Tuning a nanobody against a YhaI family protein

The target is a YhaI family protein from Bacillaceae, possibly a single domain of it: MGTNGKMENLLFQIKLLTQTSDLKRFPFTKLVIQHQLTEEEYEEIFHLLDKLNDEFIQQKEEGFLNFEPLLLHFVGMLTTKLNPFETIDALKKEGHYPSLMDVFLDAHKQRVKTN

The starting binder is a 126-residue nanobody: EVQLLESGGGLVQAGDSLRLSCAASGRTSRLSAMGWFRQAPGKEREFVAAIKLTSGRTYYADSVKGRFTISRDNAKNTVYLQMNSLKPEDTAIYYCAAKNITGPPDPYNEEQYDYWGQGTQVTVSS

The two are predicted to dock like this:
């Protein structure tokens, strides 16, 4: 099961790049690779996050204290290729939307604690 | 593969208004924000204004707040900077910039903008 010469060379170049990269510092990027997200699926995650982050900022400015609805929105819209809470943890560790991810993790902890 | 083209600069007198335009072309669906930076002679480039293309939320430097308004035309992937009550200290080269959706969301940090125009000169005489 070979690929053509151009595909084999590209895969070799990608392998070299991944071997020189510290993927432990990039756990979300690792999930994207492991679950074979397309570029479109990858970009749609960031569109979702950007929208929710804008809502979060506005709600915080308006004095909201409960952000569970934003968490539920994220969980409901995230691609089925990814586990939602594993993804939230990875996004925080990679430095994406850290305040939003903190609020998501806090909302999750409160839900688990009361149940 | 996004190109930015500024227009609308020129020479005006203090108190006048100018409207800058920035047209984006290419793979514009990947953009999360567009904004304006400026560089006066002998100074570092500084943030002026930005608009998030996803939400329309606007951001301004304190020095221009209340005088400048950023807006957009989604149909043409164009943003505008309406500059009112211009002062000599607004004299600078104004650069349009744009961010990918996958980059950090901070609209103020010029290092996080992926695409830049060539700049347009604005000169405000006293």
């Amino acid at each position: 099961m070979g690929t053509n010469g151009k595909m084999e060379n590209l895969l070799f170049q990608i392998k070299l790049l991944t071997q020189t990269s510290d993927l432990k510092r990039f756990p979300f990027t690792k999930l994207v690779i492991q679950h074979q997200l397309t570029e479109e699926e990858y970009e749609e995650i960031f569109h979702l996050l950007d929208k929710l982050n804008d809502e979060f900022i506005q709600q915080k400015e308006e004095g909201f204290l409960n952000f569970e609805p934003l968490l539920l929105h994220f969980v409901g819209m995230l691609t089925t290729k990814l586990n939602p809470f594993e993804t939230i943890d990875a996004l925080k560790k990679e430095g994406h939307y850290p305040s939003l991810m903190d609020v998501f993790l806090d909302a999750h902890k409160q839900r688990v604690k009361t149940n | 593969e996004v190109q930015l083209l500024e227009s609308g600069g020129g020479l005006v007198q203090a108190g006048d208004s100018l409207r800058l335009s920035c047209a984006a072309s290419g793979r514009t669906s990947r953009l999360s924000a567009m904004g304006w930076f400026r560089q006066a002679p002998g100074k570092e480039r500084e943030f002026v204004a930005a608009i998030k293309l996803t939400s329309g939320r606007t951001y301004y430097a304190d020095s221009v707040k209340g005088r400048f308004t950023i807006s957009r035309d989604n149909a043409k992937n164009t943003v505008y900077l309406q500059m009112n009550s211009l002062k000599p200290e607004d004299t600078a080269i104004y650069y349009c910039a744009a961010k990918n959706i996958t980059g950090p969301p901070d609209p103020y940090n010029e290092e996080q903008y992926d695409y830049w125009g060539q700049g347009t000169q604005v000169t405000v005489s006293s």

The site is mostly helical and rich in acidic residues, including the target's E39, E43, D50, D54 and E61. Alongside them lie the rings of Y42, F46 and H47, with Y97 on a loop. All structures and outcomes here come from computation, not measurement.

Each round applies script-chosen substitutions to the best design so far. Substituted positions always belong to the nanobody, whose binding loops are CDR1, CDR2 and CDR3. Numbering is sequential along each chain and follows no antibody scheme.

Round 1. What happens with N to G at position 100 and P to D at position 105? Both sit in CDR3, where N100 has no lasting target contact and P105 rests against the target's Y97. Prediction: The modelled interaction gets weaker, and the starting design stays. The variant cannot be placed reliably on the target. Both substitutions could loosen the loop, and aspartate brings negative charge toward an acidic surface.

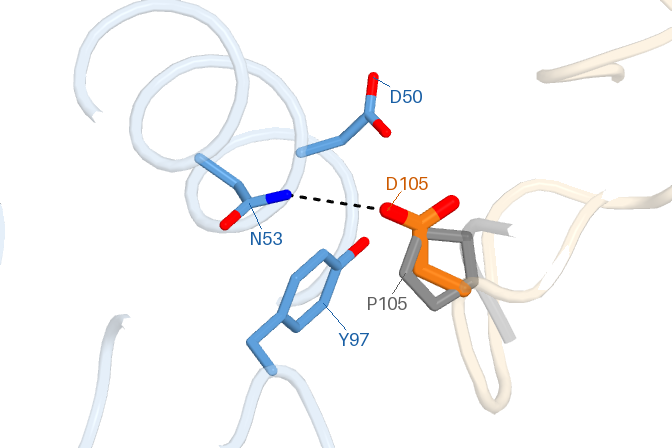
P to D at position 105 near target D50, N53 and Y97, with the old side chain gray, the new one orange and target residues blue. Dashes in these pictures mark polar contacts in a single prediction; the description keeps to bonds found in a majority of the models.

Round 2. What does T to Y at position 102 do? This CDR3 threonine lies against the target's Y42 and F46. Prediction: The variant outperforms in silico and becomes the best design so far. Tyrosine meets the same two residues, and its ring probably offers these aromatic neighbours a broader surface.

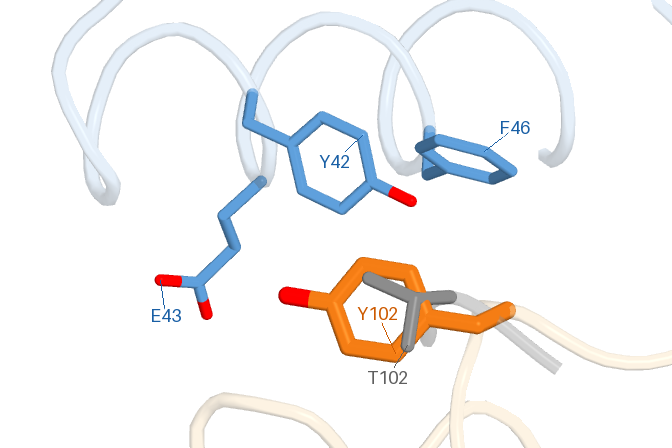
T to Y at position 102, with target Y42, E43 and F46.

Round 3. How about R to Y at position 30? In CDR1, R30 forms salt bridges with the target's E39 and E43. Prediction: The substitution is expected to hurt and is dropped. Y30 touches and hydrogen-bonds to target E43, which the binder's Y102 now also contacts. Both salt bridges are gone, however, and a neutral ring is probably a poor replacement for a positive charge here.

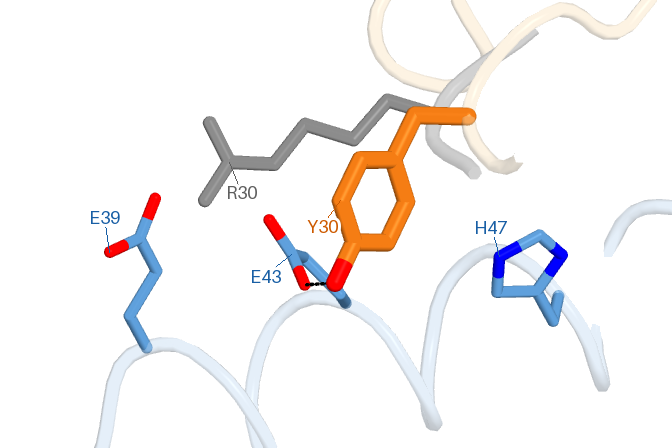
R to Y at position 30, with target E39, E43 and H47.

Round 4. What follows from T to Y at position 54 and Q to L at position 112? T54 in CDR2 grazes the target's D50, while Q112 in CDR3 makes no consistent contact. Prediction: The modelled interaction gets stronger, and both substitutions carry forward. Neither new side chain holds a steady contact with the target, so the contacts leave this gain unexplained.

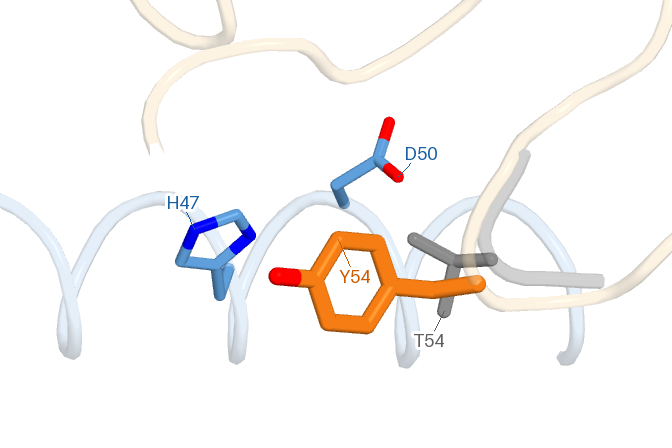
T to Y at position 54, with target H47 and D50.

Round 5. Does S to R at position 55 make a difference? This CDR2 serine sits against the target's D54 and hydrogen-bonds to it. Prediction: The modelled interaction is about the same, and serine stays. Arginine forms a salt bridge with target E55 instead, apparently trading one useful polar contact for another.

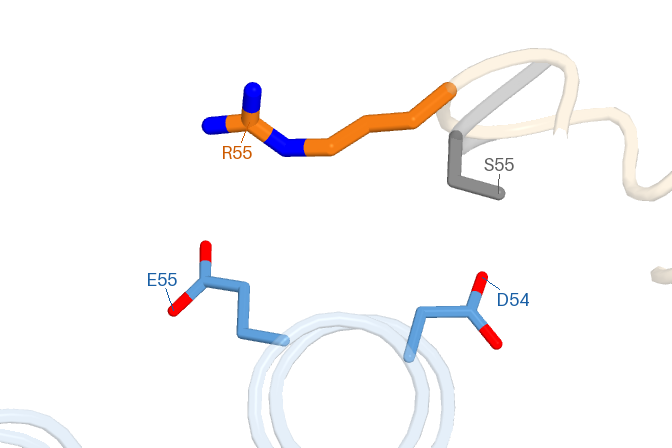
S to R at position 55, with target D54 and E55.

Round 6. What about Y to T at position 102 with P to D at position 105? Y102 lies against the target's Y42, E43 and F46, and P105 against its Y97. Prediction: The pair underperforms by a wide margin in silico and is discarded. No dependable binding arrangement emerges. Threonine undoes the gain of round 2, and aspartate may add the charge repulsion and loop flexibility suspected in round 1.

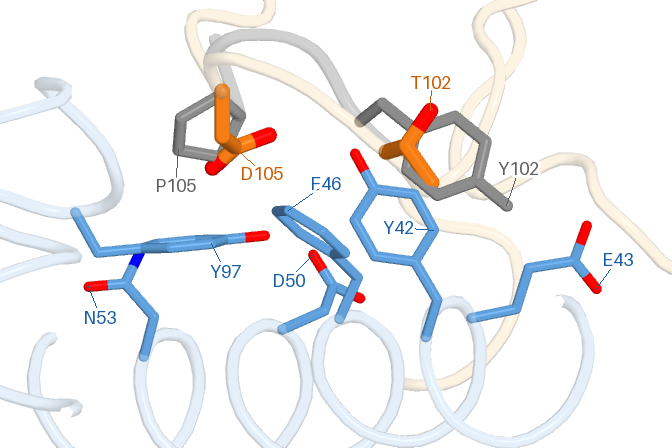
Y to T at position 102 and P to D at position 105, with target Y42, F46, D50 and Y97.

Round 7. How does the design respond to R to L at position 57 and I to Q at position 101? R57 in CDR2 forms a salt bridge with the target's E61, and I101 in CDR3 nestles against its E43, F46 and H47. Prediction: The modelled interaction gets much weaker, so neither is kept. The variant's placement is uncertain. Losing a charge pair and making a hydrophobic contact polar could each contribute.

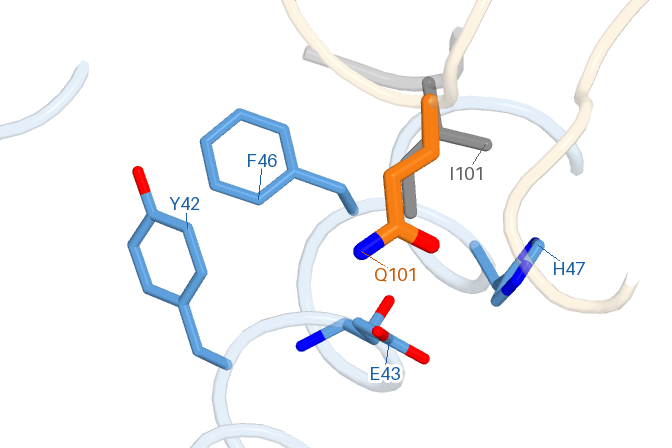
I to Q at position 101, overlaid on the earlier design's pose, with target Y42, E43, F46 and H47.

Round 8. What comes of I to H at position 101 and Y to H at position 102? Together, the old residues cover the target's Y42, E43, F46 and H47. Prediction: These substitutions are expected to hurt badly and are set aside. There is no trustworthy pose to inspect, but two fairly polar histidines may suit the surface around target F46 less well than the residues they replace.

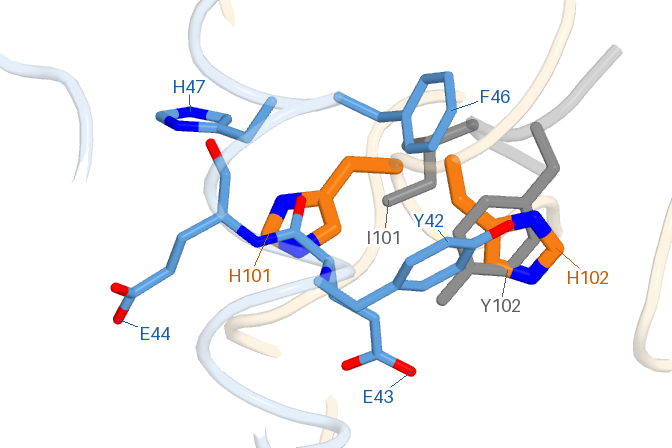
I to H at position 101 and Y to H at position 102, with target Y42, E43, F46 and H47.

Round 9. What is the effect of Y to T at position 54 with S to N at position 55? Y54 has no regular partner, while S55 hydrogen-bonds to the target's D54. Prediction: The variant roughly ties in silico and is not adopted. T54 touches and hydrogen-bonds to target D50, and N55 preserves the bond to target D54. This stretch of CDR2 seems to accept more than one solution.

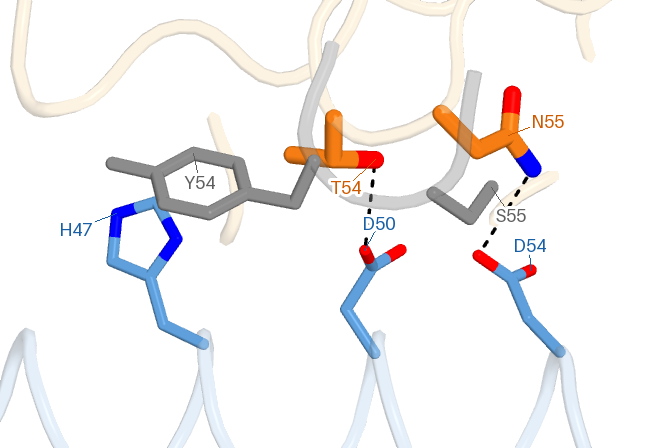
Y to T at position 54 and S to N at position 55, with target H47, D50 and D54.

Round 10. Where do K to N at position 52 and Y to V at position 102 lead? K52 in CDR2 makes salt bridges with the target's D50 and D54, and Y102 contacts its Y42, E43 and F46. Prediction: The modelled interaction gets far weaker, and both are dropped. The binder has no convincing placement. Asparagine cannot form lysine's salt bridges and valine offers less surface than tyrosine, so either could be responsible.

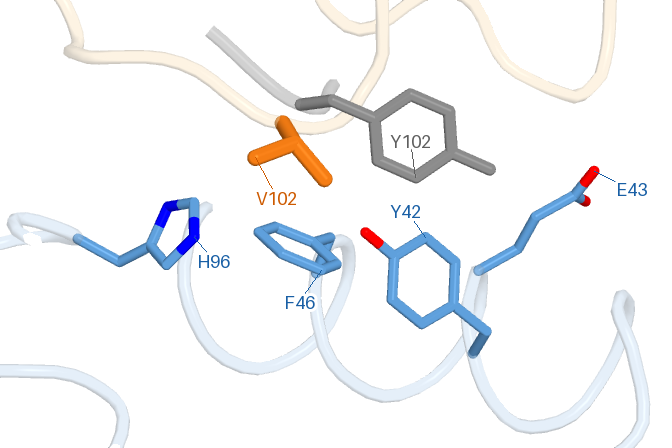
Y to V at position 102, overlaid on the earlier design's pose, with target Y42, E43, F46 and H96.

Round 11. What happens with S to R at position 29 and R to I at position 57? S29 in CDR1 has a backbone hydrogen bond with the target's H47, and R57 pairs with its E61. Prediction: The modelled interaction holds roughly level, and neither carries forward. R29 keeps the backbone bond and adds salt bridges to target E43 and E44. The new isoleucine leans on target D54, but the bridge to E61 is lost, so gains and losses may cancel.

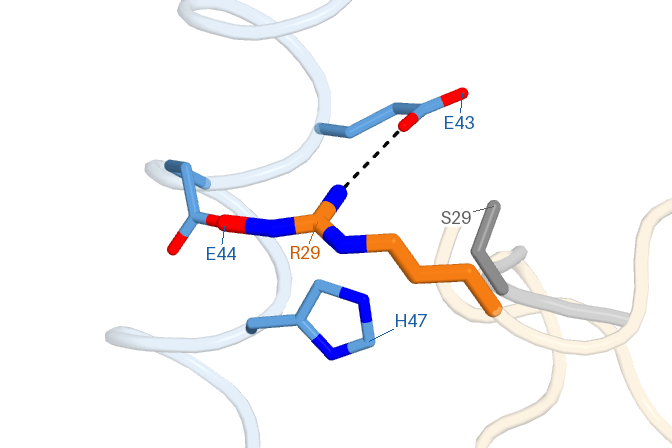
S to R at position 29, with target E43, E44 and H47.

Round 12. How about Y to T at position 54 with P to I at position 105? Y54 lacks a steady contact, and P105 meets the target's Y97. Prediction: This variant underperforms heavily in silico and is rejected. Its position on the target is unresolved. Threonine at 54 is tolerated in other designs, so suspicion falls on losing the proline, whose ring may shape CDR3, though that substitution is not tested alone.

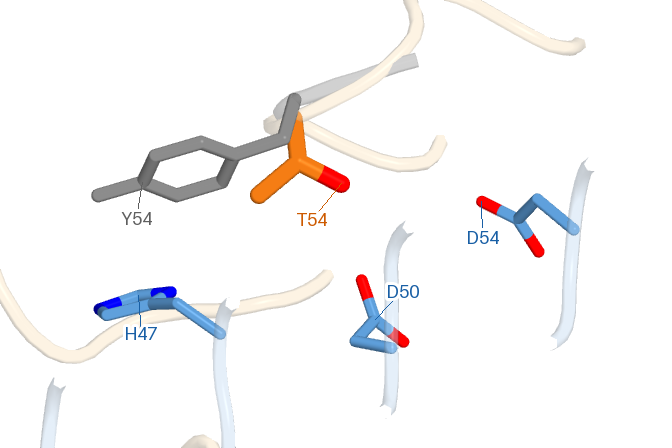
Y to T at position 54, overlaid on the earlier design's pose, with target H47, D50 and D54.

Round 13. What does S to K at position 32 do? This CDR1 serine only brushes the target's D50. Prediction: Lysine is expected to hurt greatly, so serine stays. No reliable pose is available to show why. A positive charge near aspartate looks attractive, but there may be too little room for such a long side chain.

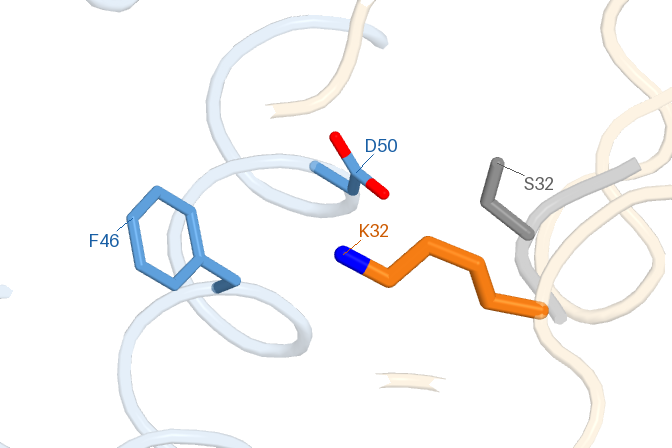
S to K at position 32, with target F46 and D50.

Round 14. What follows from Y to T at position 54 and I to P at position 101? Y54 has no persistent partner, whereas I101 touches the target's E43, F46 and H47. Prediction: The modelled interaction gets much weaker, and the pair is discarded. The complex cannot be modelled with confidence. Proline is the likelier cause, since it restricts the backbone and removes isoleucine's projecting side chain, while T54 is tolerated elsewhere.

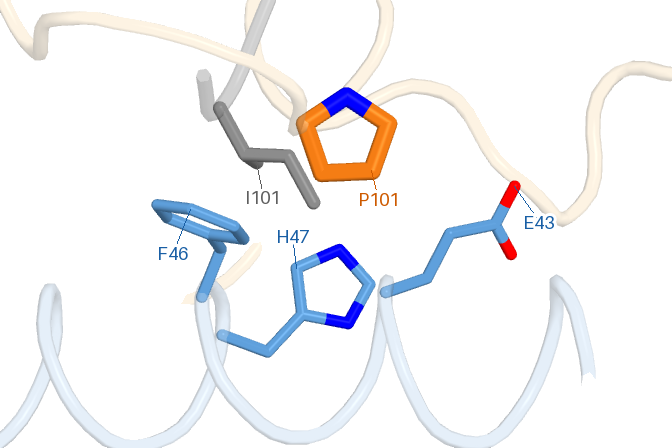
I to P at position 101, with target E43, F46 and H47.

Round 15. What is the effect of R to S at position 27? In the best design so far, this CDR1 arginine forms salt bridges with the target's E39 and E43. Prediction: Little changes in silico, and arginine is retained. Serine makes no lasting contact. The lost bridges may be dispensable because the binder's R30 can engage the same glutamates.

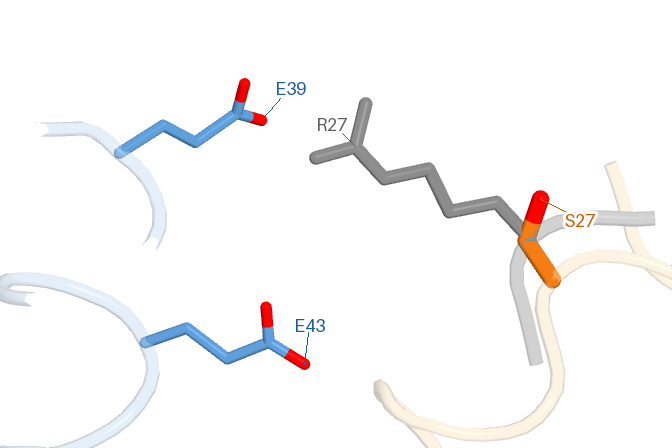
R to S at position 27, with target E39 and E43.

Round 16. What comes of I to V at position 101 and Y to T at position 102? I101 contacts the target's E43, F46 and H47, and Y102 its Y42, E43 and F46. Prediction: The pair outperforms in silico, and both carry forward. V101 rests against target F46, H47 and D50, and T102 against target Y42 and F46, with neither touching E43. Tyrosine is favored over threonine beside I101 in round 2, so the preference at 102 may depend on its neighbour, or valine may more than repay the loss.

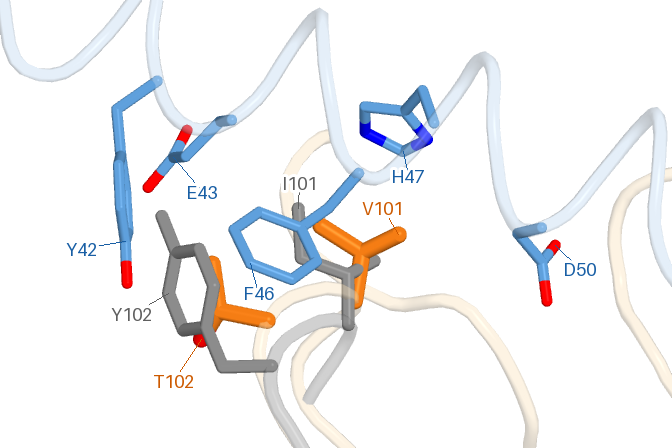
I to V at position 101 and Y to T at position 102, with target Y42, E43, F46, H47 and D50.

Round 17. How does the design respond to V to Y at position 101 and T to I at position 102? V101 lies against the target's F46, H47 and D50, and T102 against its Y42 and F46. Prediction: The modelled interaction gets far weaker, and neither is kept. No credible pose results. Tyrosine may be too bulky at 101, although isoleucine at 102 could share the blame.

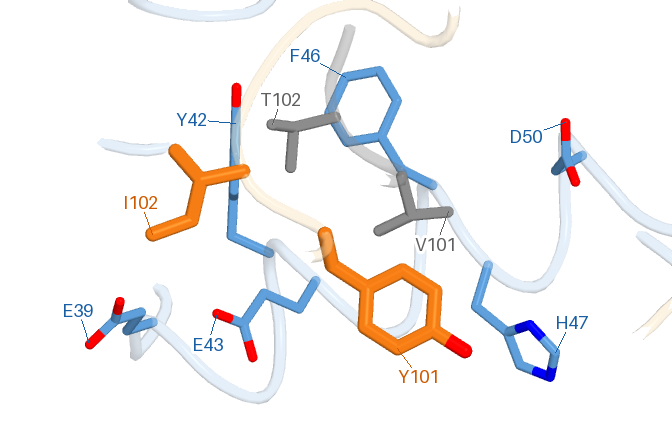
V to Y at position 101 and T to I at position 102, with target Y42, E43, F46, H47 and D50.

The overall best is the design from round 16: EVQLLESGGGLVQAGDSLRLSCAASGRTSRLSAMGWFRQAPGKEREFVAAIKLYSGRTYYADSVKGRFTISRDNAKNTVYLQMNSLKPEDTAIYYCAAKNVTGPPDPYNEELYDYWGQGTQVTVSS

It carries T to Y at position 54, I to V at position 101 and Q to L at position 112, with position 102 back at its original threonine. It far outperforms the starting nanobody in silico, and its interface is predicted with moderate confidence. In this model, the binder's Y54 rests against the target's K51.

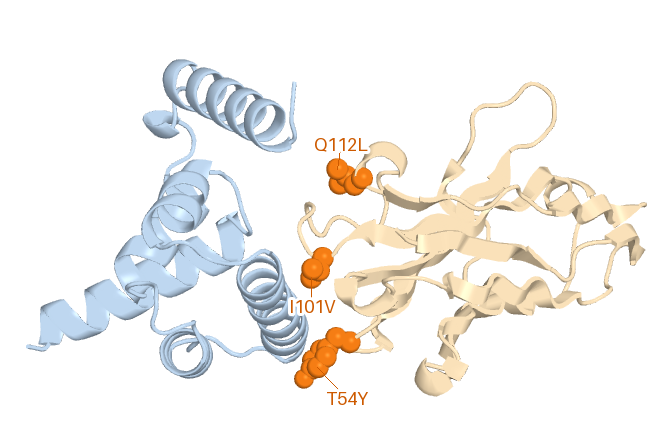
The final complex, with the target pale blue, the binder pale orange and the side chains that differ from the start as orange spheres.

So what does this target want? The predictions favor well-placed positive charges facing its acidic residues: the binder's R30 at target E39 and E43, and probably K52 at target D50 and D54. The binder's R27 looks dispensable, and R57, which pairs with target E61, can be traded when position 29 gains an arginine. Position 55 accepts several side chains that make polar contacts.

They also favor a compact, branched hydrophobic residue at 101 against target F46 and H47, with threonine or tyrosine at 102 against target Y42 and F46. Valine with threonine is the best computed pairing of those tried. Proline at 105, against target Y97, appears worth keeping, as does the combination of Y54 and L112, though the reason for its benefit is unclear.

The clearest things to avoid are tyrosine at 30 and lysine at 32, each expected to hurt on its own. Paired substitutions also warn against polar, aromatic or proline residues at 101, and against replacing K52 or P105. Even on this acidic surface, the predictions favor positive charge only in particular places.